Shaping a minibinder for the KH-like domain of Der

The starting design is an 83-residue minibinder that lays three helices against its target, the KH-like domain of the GTPase Der from Pelodictyon phaeoclathratiforme. All structures and binding effects here are computed, not measured.

Target sequence: RKISTSVLNKFLEEALSHTHPSTKSGKELKIKYMTQINAAWPVFAFFCNDPLLVQANFRKFLENKLREHFSLEGVPISMRFMQK

Starting binder: MSLRRRLARLARRLAAIVRRLSRRIARTRSPRRRLRYARLGVEAADDYMDTLTELARRGFITDDEYFRLMFEGEEGAARRARQ

Predicted structure:
């Protein structure tokens, strides 16, 4: 079951509209877009300015939002952050 | 053994675990077993991603290598299907 990139990016825009992810360096993390990779379990790729800025609390925030929005509670998923 | 070599070996081992679990899911009809394998696969994939991030943070791989390794783990199967 694959969620379209268009639907995912609408979700991403809404999820980030009022959230400013903090980073240790003070640099701003910018998530540019996301997609779902075709794999044996759901794998979501997030393309950002610097994946090394992604902290655990922000990753968990996105995971929780993603699970809530797409009804993925209890479903094993992977999230990958890539530089673009 | 150097830190670079230890991290590289760990990354290769974790990638192999992810590939093995993906193949088991493809061959398994039981929903319960598929879920168990997927949970293990997510754990291994998360560890793989952390290992690649550490390699990149230390300058042991380039950003291009980091992206390729993150992408190739899943997209390699898609490319073979096109050939």
């Amino acid at each position: 079951r694959k969620i379209s990139t268009s639907v995912l990016n609408k979700f991403l825009e809404e999820a980030l509209s009022h959230t400013h992810p903090s980073t240790k360096s003070g640099k701003e993390l910018k998530i540019k877009y996301m997609t779902q990779i075709n794999a044996a379990w759901p794998v979501f790729a997030f393309f950002c300015n610097d994946p090394l800025l992604v902290q655990a609390n922000f990753r968990k925030f996105l995971e929780n939002k993603l699970r809530e929005h797409f009804s993925l509670e209890g479903v094993p998923i992977s999230m990958r952050f890539m530089q673009k | 053994m150097s830190l670079r070599r230890r991290l590289a070996r760990l990354a290769r081992r974790l990638a192999a675990i992810v590939r093995r679990l993906s193949r088991r899911i493809a061959r398994t009809r039981s929903p319960r077993r598929r879920l168990r394998y997927a949970r293990l696969g997510v754990e291994a994939a998360d560890d793989y991603m952390d290992t690649l991030t550490e390699l990149a943070r230390r300058g042991f791989i380039t950003d291009d290598e980091y992206f390729r390794l993150m992408f190739e783990g899943e997209e390699g199967a898609a490319r073979r299907a096109r050939q």

The binder's first helix covers the target's A40 and W41. Its second runs from the target's P76 loop to helical L52, and its third lies across target P51 and the strand bearing R80 and M82. Mutations are always in the binder. Each variant is built on and compared with the running best, initially this design, and mutations carry forward only where stated.

T53, in helix 2, only grazes target L52. What does T53Y do?

Prediction: It is expected to reduce affinity, and the binder cannot be placed reliably. The ring may not fit here.

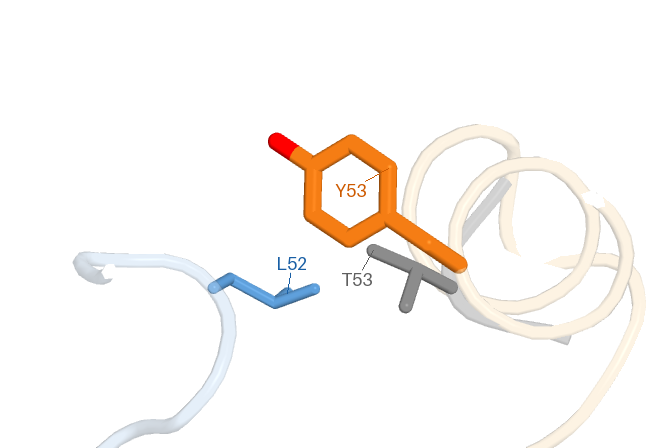
T53Y beside target L52, with the old side chain gray, the new one orange and target residues blue. The close-ups each come from a single predicted structure, whose polar contacts are dashed; the discussion ignores those that don't recur across predictions.

L35 rests on target P76, while E74 skims target N38 and A39. How does L35R/E74A fare?

Prediction: Predicted binding is reduced, with an uncertain pose. Charged arginine may suit the proline ring less than leucine does, though neither mutation is isolated.

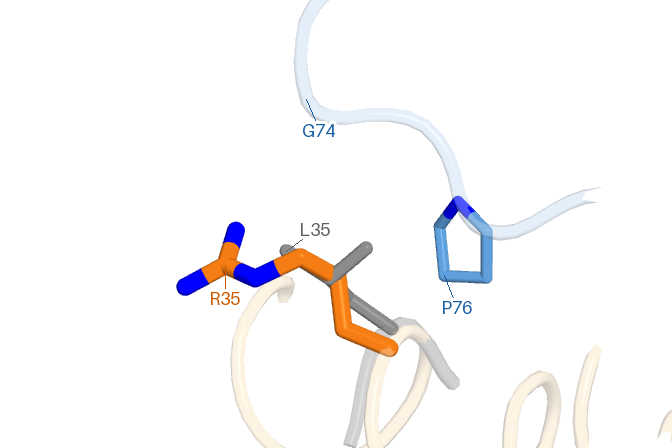
L35R near target G74 and P76.

V18 leans against target W41, which G41 just reaches. What follows from enlarging both with V18Y/G41I?

Prediction: This is a poorer predicted binder, with no dependable placement. The added bulk could crowd the tryptophan.

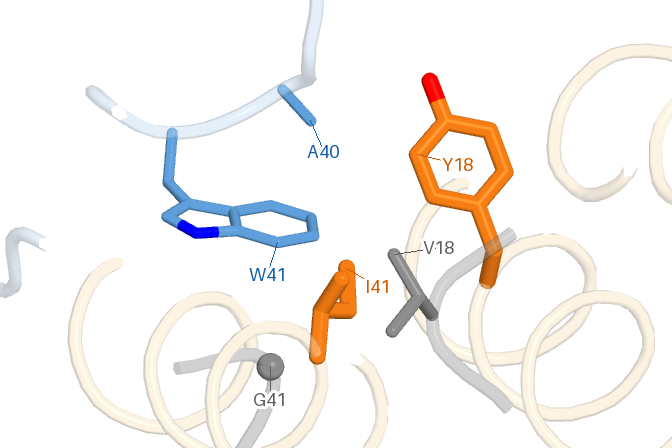
V18Y/G41I near target A40 and W41, with the old binder overlaid on the new pose.

V18 meets target W41, and F67, in helix 3, meets target F47, M82 and K84. What about V18I/F67E?

Prediction: Predicted binding is essentially unchanged. In a shifted pose, I18 stays on target W41, binder L21, S22 and A38 gain contacts there, and E67 forms a salt bridge with target K84. These gains may offset the lost aromatic packing.

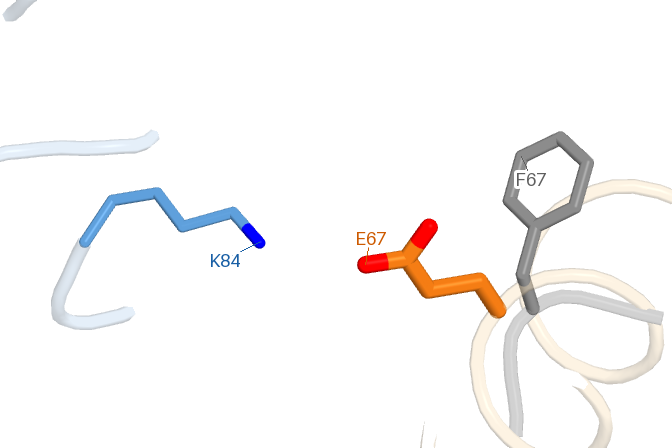
F67E beside target K84, with the old binder overlaid.

T53 brushes target L52, and Y66 lies against target P51. How does T53W/Y66L compare?

Prediction: Predicted affinity decreases, and the pose is unresolved. Bulk at 53, loss of the ring at 66, or both could be responsible.

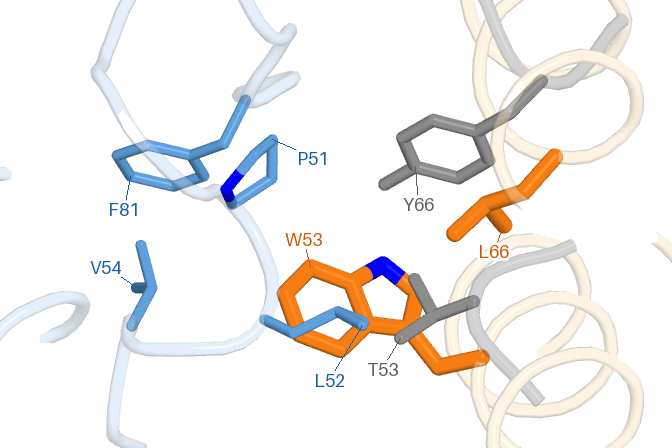
T53W/Y66L among target P51, L52, V54 and F81.

Y66W alone swaps the tyrosine on target P51 for a larger aromatic residue. What happens?

Prediction: It is predicted to impair binding, and no trustworthy pose emerges. Tyrosine's shape or hydroxyl seems to matter beyond aromaticity.

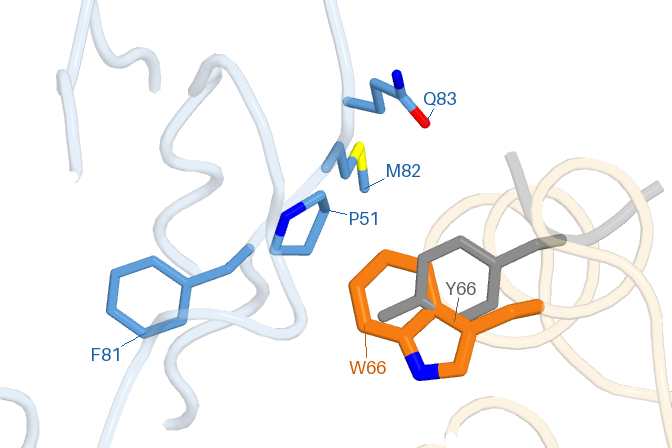
Y66W with target P51, F81, M82 and Q83.

In helix 2, R39 lies against target P76, while A56 has no consistent partner. What does R39E/A56L bring?

Prediction: It is expected to enhance affinity greatly, and becomes the running best. E39 keeps the proline contact despite its reversed charge, and L56 reaches target L52. Leucine pairing may help, as may an acidic residue facing a basic target, but their shares cannot be separated.

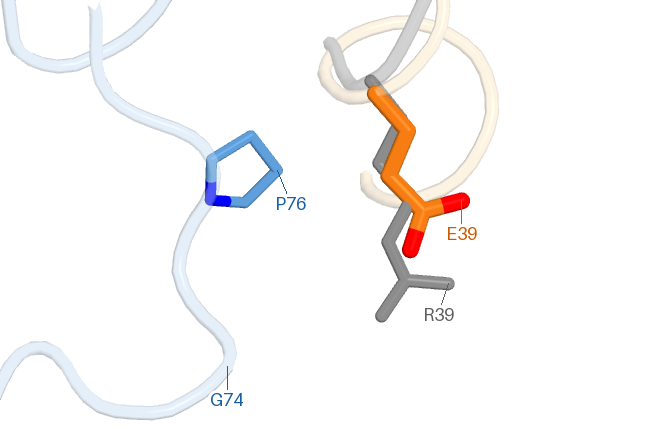
R39E near target G74 and P76.

A38 now nestles against target W41 and P76. Y66 contacts target P51 and hydrogen-bonds to the target's F81 backbone. What comes of A38Y/Y66F?

Prediction: Predicted affinity decreases sharply, leaving the placement uncertain. Phenylalanine lacks the hydroxyl for that hydrogen bond, and a rigid ring at 38 may also fit badly.

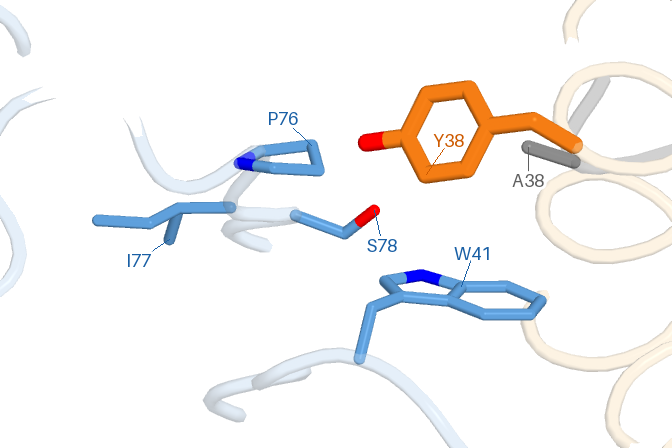
A38Y with target W41, P76, I77 and S78, with the old binder overlaid.

S22, in helix 1, lightly touches target A40 and W41. Does removing its hydroxyl with S22A matter?

Prediction: Predicted binding is slightly reduced. A22 keeps the same faint contacts. Elsewhere, binder E74 gains target I37 and a salt bridge to R80, while binder F71 leaves target F47. These changes do not clearly explain the dip.

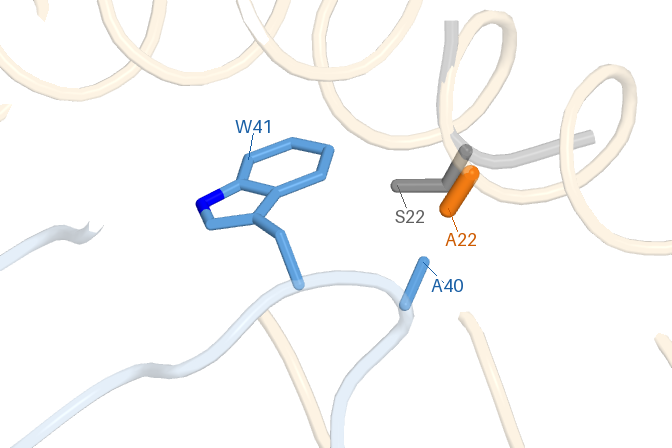
S22A beside target A40 and W41.

G41 grazes target W41, and V42 sits among target W41, P76 and I77. How does G41V/V42I fare?

Prediction: It is a far poorer predicted binder, without a settled pose. This stretch of helix 2 may lie too close to the target for extra carbons.

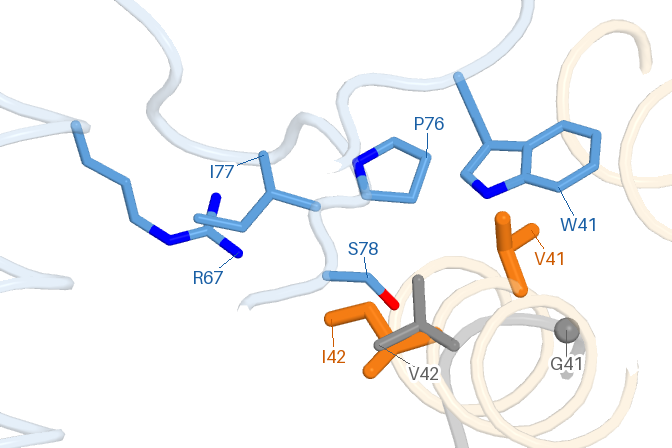
G41V/V42I with target W41, R67, P76, I77 and S78.

V42I/D63T changes that same valine along with D63, which just reaches target Q83. What is the result?

Prediction: Predicted binding is greatly reduced, and the pose is again unclear. The shared V42I is the natural suspect, although it is never tested alone.

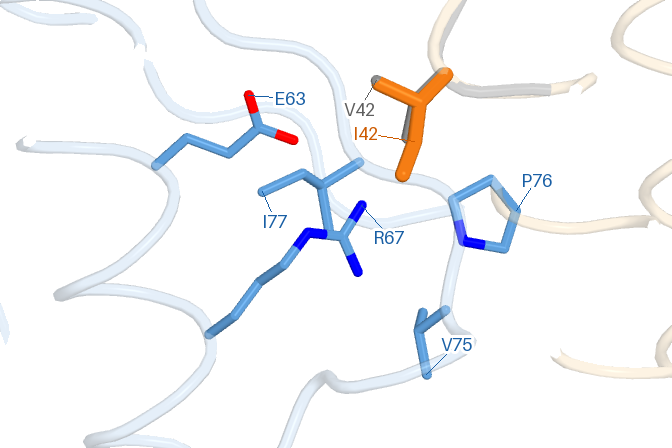
V42I with target E63, R67, V75, P76 and I77, with the old binder overlaid.

G41 borders target W41, while F71 presses against target F47 and M82. What does G41L/F71R do?

Prediction: It is predicted to impair binding severely, with no reliable arrangement. Every replacement of G41 accompanies a loss, suggesting limited room, but a charge against nonpolar partners at 71 could also hurt.

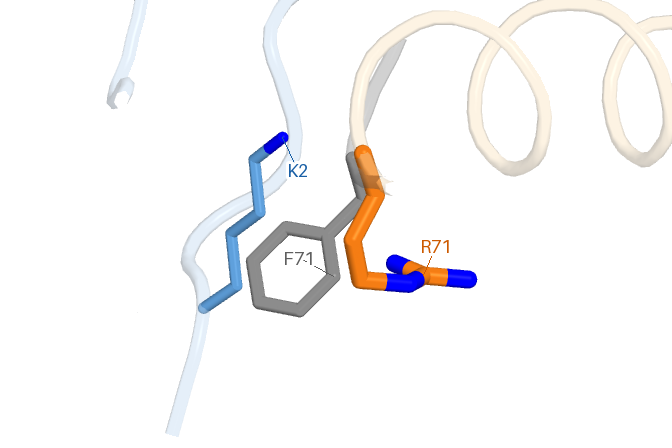
F71R with target K2, with the old binder overlaid.

F67 contacts target F47, M82 and K84, and E74 now has no steady partner. What about F67N/E74A?

Prediction: Predicted affinity increases, and both mutations join the running best. N67 lies against target M82 and Q83 and hydrogen-bonds to the Q83 backbone. Binder A74 skims target R80, and binder F71 loses target F47. The new hydrogen bond plausibly contributes, though neither mutation can take sole credit.

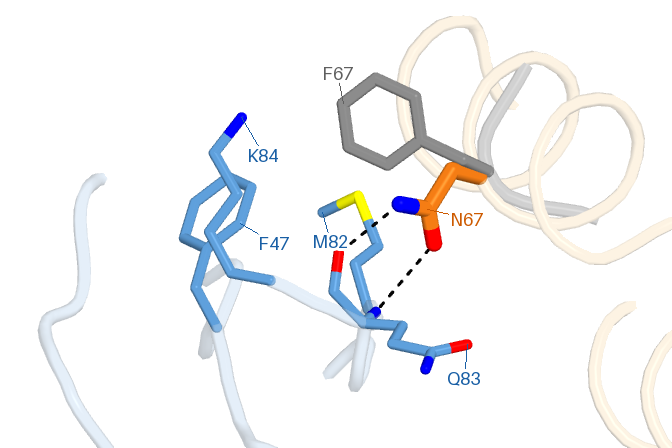
F67N among target F47, M82, Q83 and K84.

N67D turns the amide against target M82 and Q83 into a similarly shaped carboxylate. How does it compare?

Prediction: It is expected to reduce affinity greatly. D67 retains the same contacts, including the hydrogen bond. Elsewhere, gains include a salt bridge from binder D46 to target R59, while binder E39 and R57 lose target P76 and L52, respectively. The contacts do not explain so large a drop. Holding a charge this close to the strand may be costly.

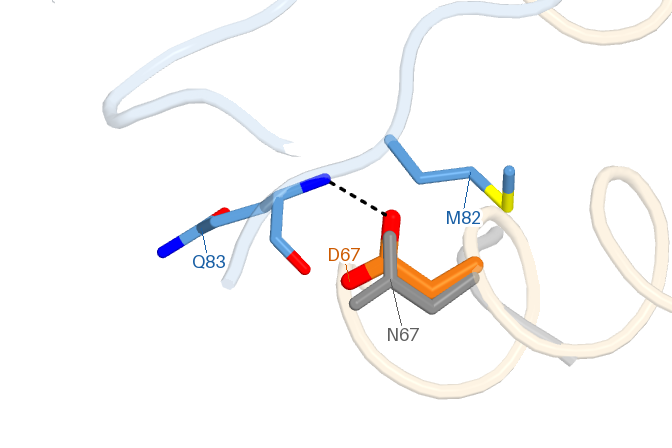
N67D beside target M82 and Q83.

I25 covers target A40 and W41, and R57 rests on target L52. What follows from I25K/R57W?

Prediction: Predicted affinity decreases steeply, and the binder's position is uncertain. Lysine may be a poor cover for the target's tryptophan, or the bulky ring at 57 may not fit.

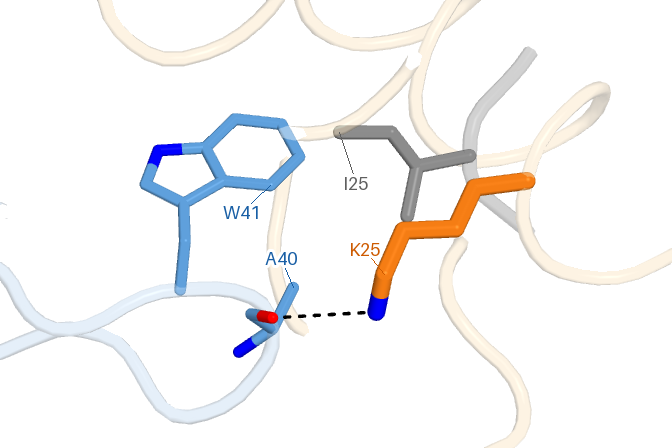
I25K beside target A40 and W41.

L56 meets target L52, while F71 now only brushes target I37 and M82. How does L56A/F71Q fare?

Prediction: This is a poorer predicted binder. A56 still contacts target L52, and Q71 grazes target M82. Binder M70 loses its backbone hydrogen bond to target R80, although binder D50 gains a salt bridge to target R59. Reduced nonpolar surface at either mutated position may be the cost.

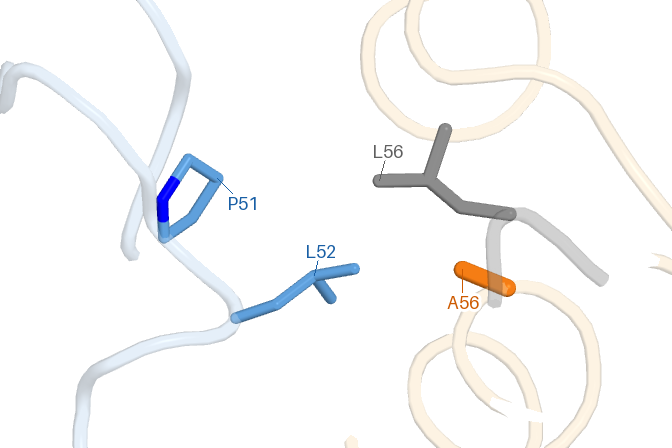
L56A beside target P51 and L52.

M49, in helix 2, lies across target M79 and R80. What does trimming it with M49A do?

Prediction: It is predicted to improve binding slightly, and enters the running best. A49 retains only faint contact with target R80, so added packing there is not the explanation. A shorter side chain may let the helix settle more comfortably.

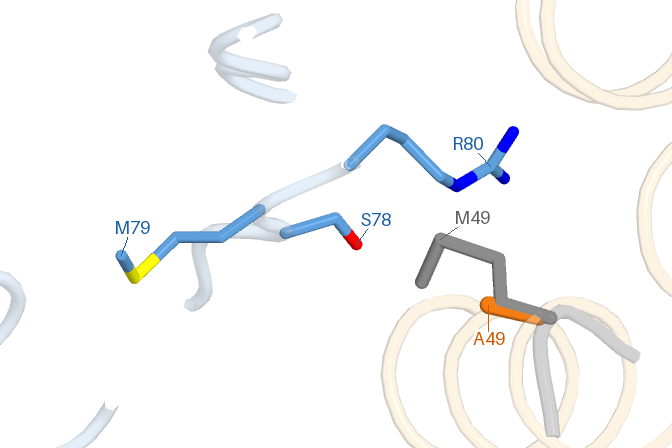
M49A near target S78, M79 and R80.

A38 sits against target W41 and P76. What happens with A38R?

Prediction: Predicted binding is about unchanged, so alanine stays. R38 keeps both contacts and hydrogen-bonds to the target's A40 backbone, while binder E39 loses target P76. The changes may cancel, and a long, flexible side chain appears to fit here.

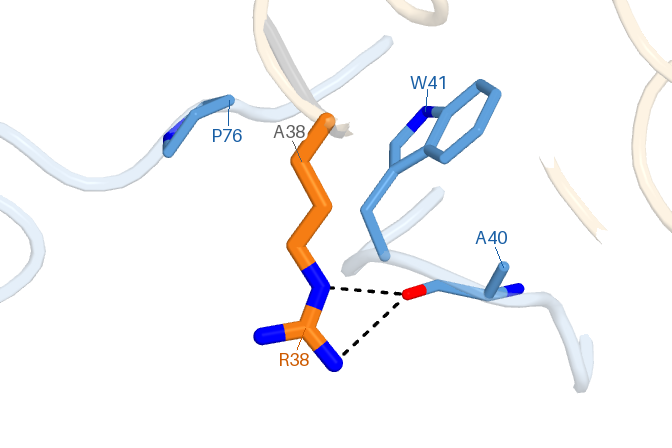
A38R with target A40, W41 and P76.

A74, in helix 3, now rests on target I37. How does A74P compare?

Prediction: Predicted affinity holds roughly steady, and the mutation is not kept. P74 skims target R80, while binder D63 and F71 lose their packing against target Q83 and I37, respectively. Those contacts may contribute little.

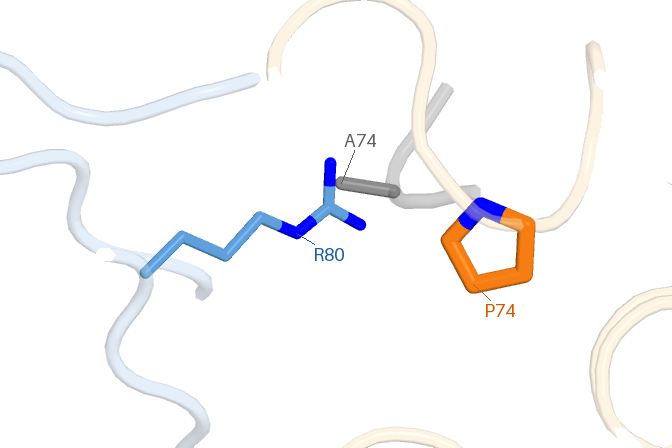
A74P near target R80, with the old binder overlaid.

The overall best design carries R39E/M49A/A56L/F67N/E74A. It is a far better predicted binder than the start, with a confidently modelled interface.

Final binder: MSLRRRLARLARRLAAIVRRLSRRIARTRSPRRRLRYAELGVEAADDYADTLTELLRRGFITDDEYNRLMFEGAEGAARRARQ

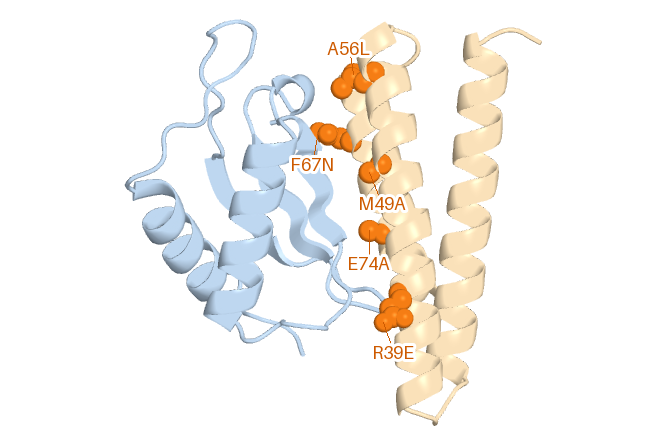
The final complex, with the target pale blue, the binder pale orange and side chains that differ from the start as orange spheres.

The predictions favor a snug nonpolar surface around the target's W41 and P76, supplied by binder V18, I25, L35, A38 and V42, with glycine at 41. They favor glutamate at 39 together with leucine at 56, which joins binder R57 against target L52. Alanine is slightly preferred at 49, and nearby binder D46 pairs with target R59. Along the target's R80 to Q83 strand, the binder does best with M70, Y66 and N67 (introduced alongside A74), each combining packing with a hydrogen bond involving backbone.

The predictions argue against tyrosine at binder position 53, tryptophan at 66 and aspartate at 67. Paired mutations also caution, less directly, against enlarging 41 or 42, removing the hydroxyl at 66, and placing positive charges at 25, 35 or 71.